The target is an SDR family NAD(P)-dependent oxidoreductase from an Anaerolineales bacterium.

Target sequence: MINRKHLQGKVVVLISSGQAGSELAVFMAQQGADVALAYERDWRQTAVKTKQQVQALGQRCLLIGTATIDPDITNQIIEYAITIFGKMDAFIDLRVAD

Starting nanobody sequence: QVQLVESGGGLVQPGGSLRLSCAASGFTFDDSIMYWVRQAPGKGPEWLSHMVVYNGNTKYTDSVKGRFTISRDNAKNTLYLQMNSLKPDDTAVYYCVARLFFVGLRYYWGQGTQVTVSS

In silico complex, binder last:
Amino acid sequence: MINRKHLQGKVVVLISSGQAGSELAVFMAQQGADVALAYERDWRQTAVKTKQQVQALGQRCLLIGTATIDPDITNQIIEYAITIFGKMDAFIDLRVAD
Amino acid sequence: QVQLVESGGGLVQPGGSLRLSCAASGFTFDDSIMYWVRQAPGKGPEWLSHMVVYNGNTKYTDSVKGRFTISRDNAKNTLYLQMNSLKPDDTAVYYCVARLFFVGLRYYWGQGTQVTVSS
Repeated sequence: MINRKHLQGKVVVLISSGQAGSELAVFMAQQGADVALAYERDWRQTAVKTKQQVQALGQRCLLIGTATIDPDITNQIIEYAITIFGKMDAFIDLRVAD
Repeated sequence: QVQLVESGGGLVQPGGSLRLSCAASGFTFDDSIMYWVRQAPGKGPEWLSHMVVYNGNTKYTDSVKGRFTISRDNAKNTLYLQMNSLKPDDTAVYYCVARLFFVGLRYYWGQGTQVTVSS
């Protein structure tokens, strides 16, 4: 990967309810990040495919599945990702951008 | 579906050793935090040890530190507990427990395996 630069060694936690989160996860992995991708259950197939794409880039993708995401679940997602990776460098909630 | 099947329990004399196994299926083993928990008759559950499977980081409660070792074989999706220097107070049902964010954050319990330490 010629252009893997700005996110080498970084851990990014993404909350997504759709395809945009999958695309961002792959983009960040191309930049050298490890990714935790939190998704609602209706998006499980897309999330699994995204994990495979991130792994093919040599990066880690932790999948975090839930039925719905509210503030308490958001806190649980962050704590779980930090427990698994040991840190979190960035948190992006794409649901809030809508 | 998440399945956890423990094995390796039995009767052992004080000072003896046992190795427990936990076969895991139905989830991504590397995405989990795995625990060994025991419950003695008339007592609440005691959370003995855990492993963050991804990186192998472990923690132990003081009562078993130095005597028990948690380990895994990722190729076999299997968690282990090596138990040395066993004492009568170690008599309990031993459970393999997975903490997963699969459909929400939940603990999934195996059925347990009996360990009895008696002369």

All structures, and all verdicts on whether binding rises, falls or holds, are computed rather than measured.

## Variant 1

Which way does affinity move with the nanobody mutations T28->L and S32->D?

Prediction: Sharply downward. In the starting design, which is the first template, CDR1 residue T28 rests on target K51, while S32 grazes target Y80 and I84. The variant cannot be placed reliably, so contacts cannot tell which mutation is responsible.

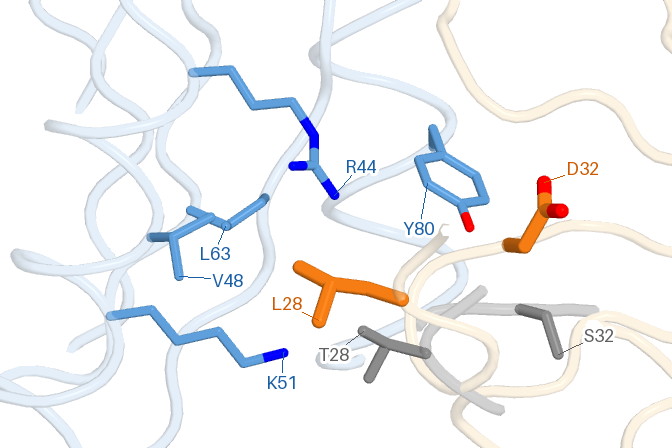
T28->L and S32->D near target K51 and Y80, with old side chains gray, new ones orange and target residues blue. Here and below, any dashes link polar atoms that lie close in one sampled model; the text follows the consensus of the predictions, so the two can differ.

## Variant 2

Does Y54->H sacrifice binding strength?

Prediction: No, strength is roughly preserved. Either ring at this CDR2 position lies against target R60. The backbone hydrogen bonds from binder D31 and R99 to target Y80 disappear at little apparent cost. The template keeps Y54.

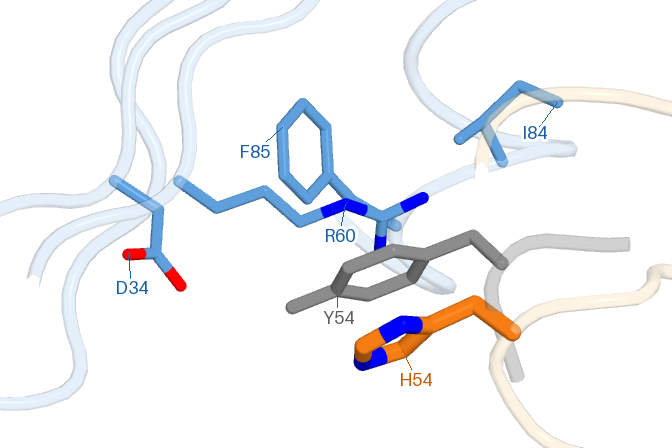
Y54->H beside target R60, I84 and F85.

## Variant 3

Does I33->M strengthen or weaken the complex?

Prediction: It weakens it. In CDR1, I33 touches target Y80, T83 and I84, whereas methionine reaches only T83. Binder L105 gains contacts with target Q76 and E79, but CDR3 loses backbone hydrogen bonds to target G65 and Y80, suggesting a shifted fit.

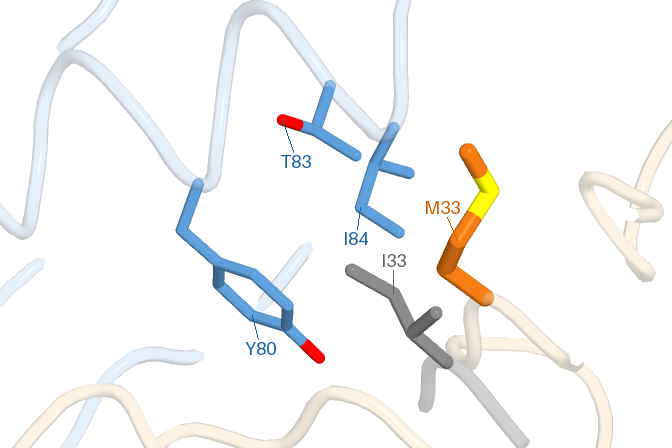
I33->M beside target Y80, T83 and I84.

## Variant 4

Is there any binding benefit from F101->M?

Prediction: None; it is a major liability. In CDR3, F101 nestles among target I64, Q76, I77 and Y80 and pairs its backbone with target G65. Methionine yields no dependable pose, perhaps because a flexible chain cannot fill that space as the ring does.

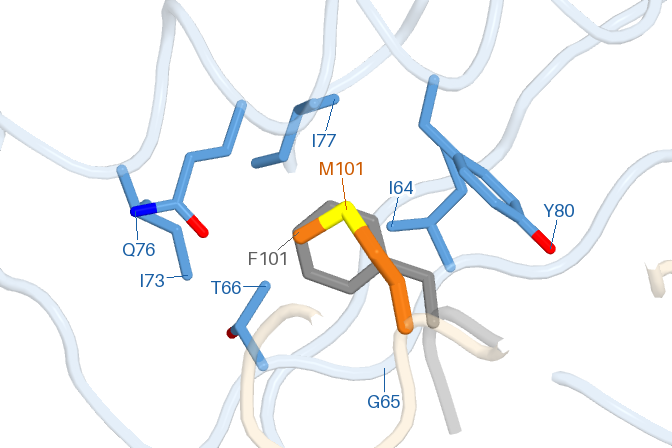
F101->M among target I64, Q76, I77 and Y80.

## Variant 5

In which direction does Y54->I move affinity?

Prediction: Upward. Isoleucine keeps tyrosine's contact with target R60 and adds L62 and F85, a hydrophobic patch that seems to suit a branched aliphatic chain. Binder D30 gains a salt bridge to target K51, and binder N55 a hydrogen bond to the backbone of target I84, although CDR1 loses its polar links to target R60. This variant becomes the template.

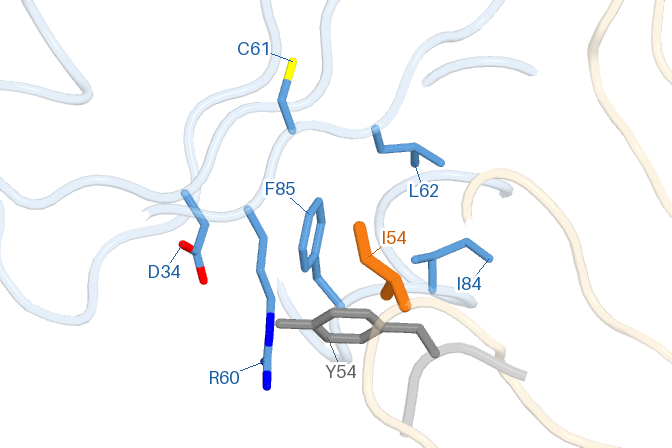
Y54->I beside target R60, L62 and F85.

## Variant 6

Does F102->E cost binding strength?

Prediction: No, strength improves. In CDR3, F102 leans on target R44, whereas glutamate forms a salt bridge with it. Matching that positive charge probably explains the gain, though binder I54 and N55 also add contacts with target R60. E102 joins the template.

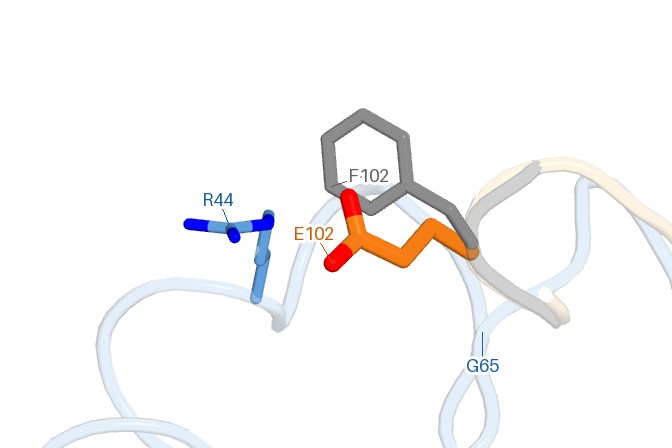
F102->E near target R44 and G65.

## Variant 7

Do I54->L and R99->N strengthen or weaken the complex?

Prediction: They weaken it greatly. Leucine keeps isoleucine's packing partners and adds target I84, but drops the backbone hydrogen bond to target R60. In CDR3, N99 still bonds to target Y80 without lying against it as arginine does. Binder F101 and G104 lose their backbone pairing with target G65. Either mutation could be the cause.

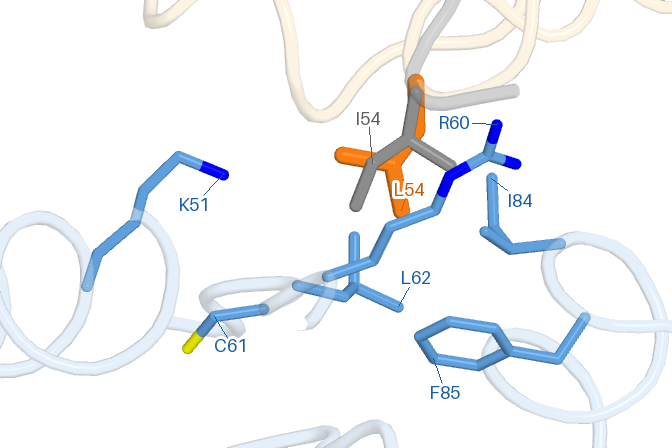
I54->L beside target R60, L62, I84 and F85.

## Variant 8

Does binding benefit from D30->N and E102->N?

Prediction: No, it suffers badly. In the template, D30 and E102 form salt bridges with target K51 and R44, respectively. The variant has no trustworthy pose. The loss of negative charge is a plausible reason, though the mutations cannot be judged separately.

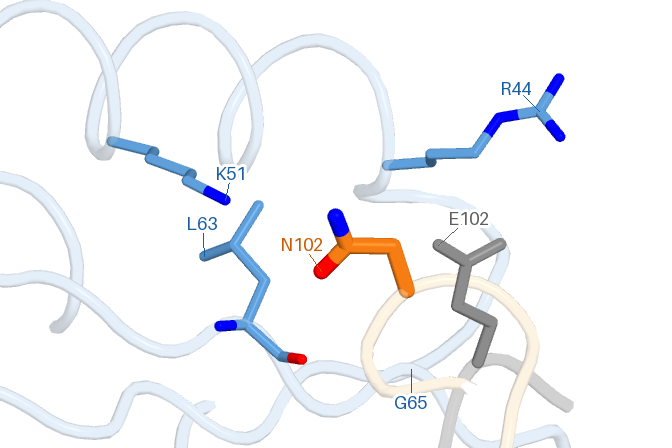
E102->N with target R44, K51, L63 and G65.

## Variant 9

Where does affinity go with V52->Y?

Prediction: Steeply downward. In CDR2, V52 touches target I84. Tyrosine reaches target T83 as well, while binder R99 stops resting on target Y80. These small changes hardly explain the drop, but the ring may be too bulky here.

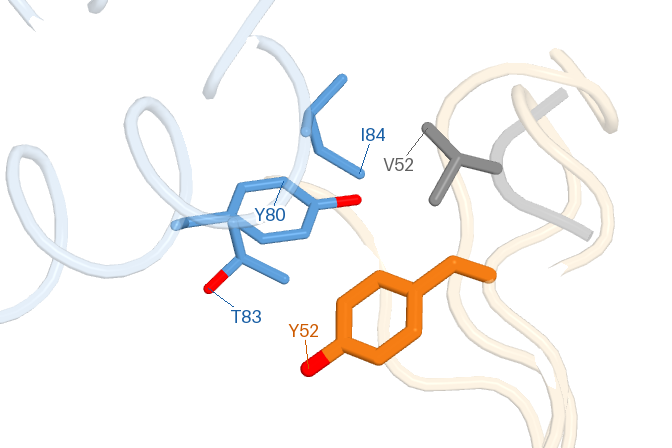
V52->Y beside target Y80, T83 and I84.

## Variant 10

Do S32->A and F101->S sacrifice binding strength?

Prediction: Yes, a great deal. Binder position 32 makes little contact either way. S101 keeps the backbone pairing with target G65 and adds a hydrogen bond to target L63, but loses the ring's contacts with Q76 and I77. The CDR1 salt bridges to target K51 also vanish. Losing the ring is the likelier cause, given the result for F101->M.

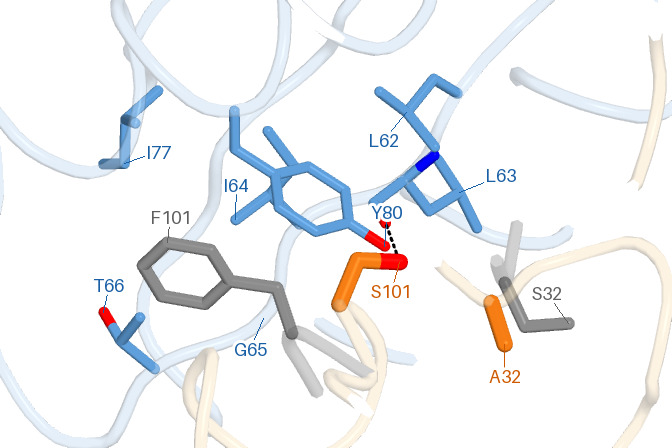
F101->S and S32->A near target L63, I64, I77 and Y80.

## Variant 11

Is the complex stronger or weaker with G104->R?

Prediction: Weaker. In CDR3, G104 pairs backbone to backbone with target G65. Arginine merely brushes target I73 and Q76, and neither it nor binder F101 retains that pairing. Glycine may allow a loop shape that arginine disfavors.

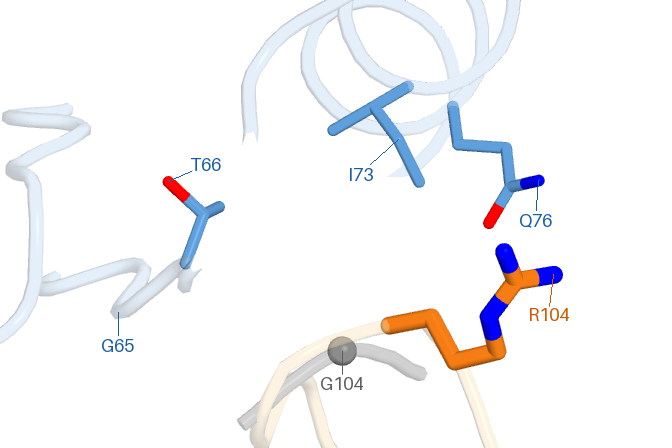
G104->R near target G65, I73 and Q76.

## Variant 12

Is there any binding benefit from D31->K and R99->M?

Prediction: None; together they are a severe liability. In the template, D31 forms a salt bridge with target K51 and contacts L62, L63 and Y80, while binder R99 also holds target Y80. No reliable pose emerges. Lysine might repel target K51, but its effect is not isolated.

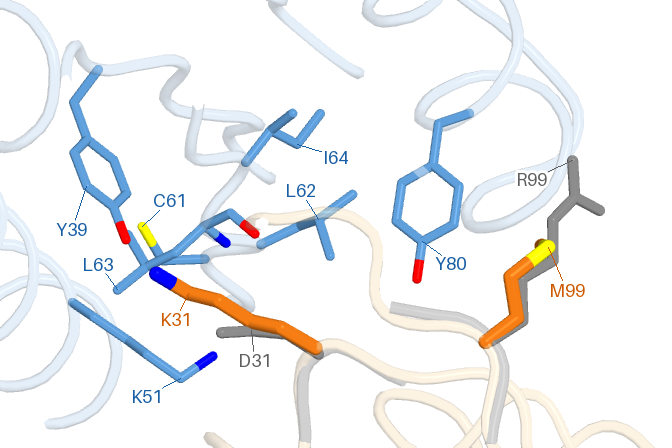
D31->K and R99->M laid onto the template's pose, near target K51, L63 and Y80.

## Variant 13

Which way does D31->L move affinity?

Prediction: Far downward. Leucine can reproduce neither aspartate's salt bridge to target K51 nor its hydrogen bond to the backbone of target L63. The variant finds no convincing placement, suggesting that this site needs the carboxylate.

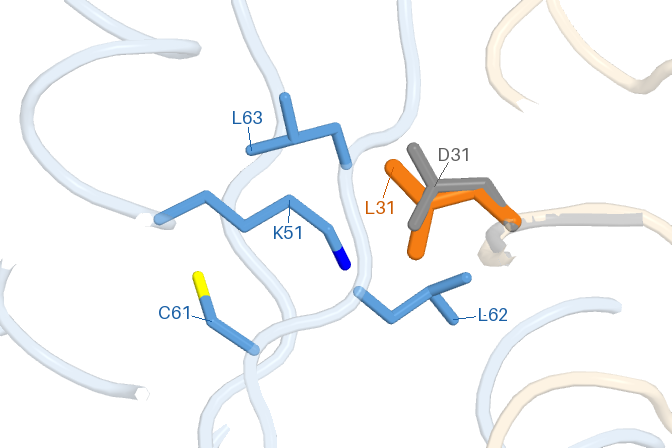
D31->L laid onto the template's pose, near target K51, L62 and L63.

## Variant 14

Does L100->W cost binding strength?

Prediction: Yes, strength is lost. Both side chains at this CDR3 position only skim target Y80. Binder E102 gains a backbone bond to target T66, but binder G104 loses its bond to target G65, and R99 its packing against target Y80. The larger residue may distort the loop.

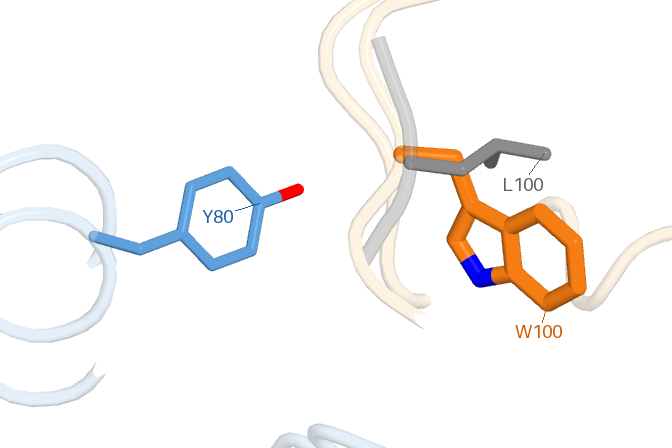
L100->W near target Y80.

## Variant 15

Do I54->D and F101->L strengthen or weaken the complex?

Prediction: They weaken it severely. In the template, I54 meets target L62 and F85, and F101 meets target I64, I77 and Y80. The variant cannot be positioned with confidence. A charge beside the first hydrophobic patch, a missing ring in the second, or both could be responsible.

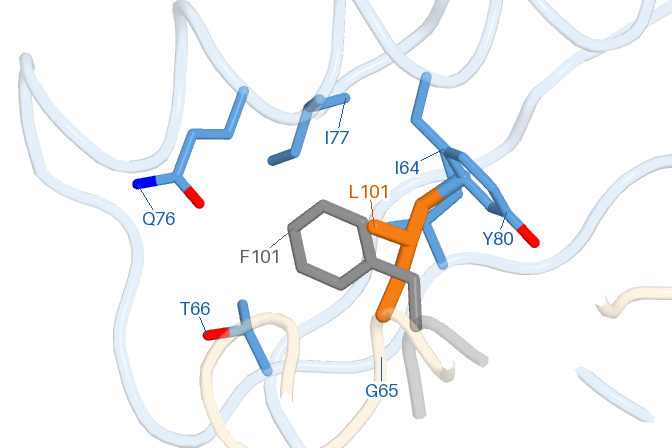
F101->L among target I64, Q76, I77 and Y80.

## Variant 16

Does binding benefit from V52->T and L100->V?

Prediction: Yes, a benefit is expected. T52 touches target I84 as valine does, and V100, like leucine, scarcely reaches target Y80. Binder I33 gains packing against Y80, but the contacts do not reveal which mutation helps. Both enter the template.

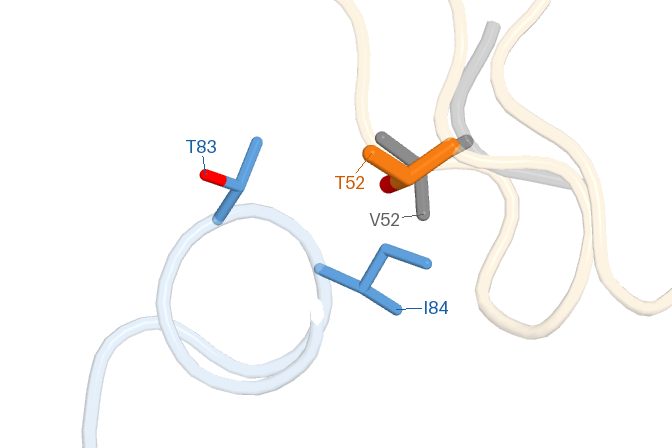
V52->T beside target T83 and I84.

## What does this target want from a binder?

The best design carries V52->T, Y54->I, L100->V and F102->E. It is predicted to bind far better than the starting nanobody, and its interface is modelled with confidence.

Final sequence: QVQLVESGGGLVQPGGSLRLSCAASGFTFDDSIMYWVRQAPGKGPEWLSHMTVINGNTKYTDSVKGRFTISRDNAKNTLYLQMNSLKPDDTAVYYCVARVFEVGLRYYWGQGTQVTVSS

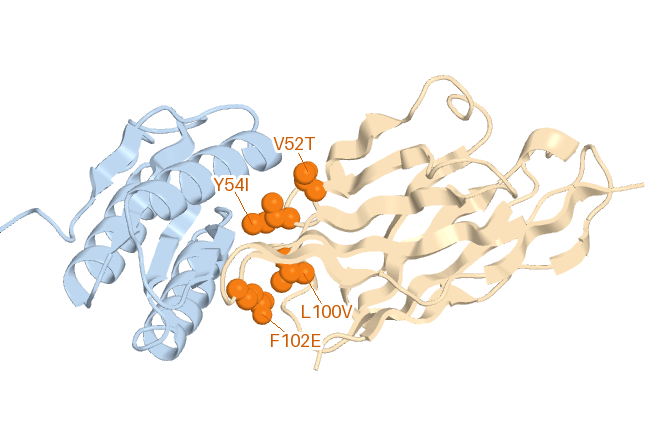
The final complex, with the target pale blue, the binder pale orange and side chains that differ from the start as orange spheres.

The predictions favor hydrophobic anchors on the binder: phenylalanine at 101 between the target's I64 strand and Y80 helix, isoleucine at 33 against that helix, and isoleucine at 54 on target L62 and F85. They also favor acidic residues facing the target's basic ones. Aspartate at 31, opposite target K51, is the clearest case, with D30 probably assisting. Glutamate is preferred to phenylalanine at 102, although its salt bridge to target R44 is not among the final model's main contacts.

Glycine at binder position 104 appears to preserve CDR3's backbone pairing with target G65, which several poorer variants lose. Arginine at 99 is reasonable to keep against target Y80, though it is never changed alone. The predictions argue against bulky side chains at binder positions 52, 100 and 104, against removing the ring at 101, and against giving up the acidic residues.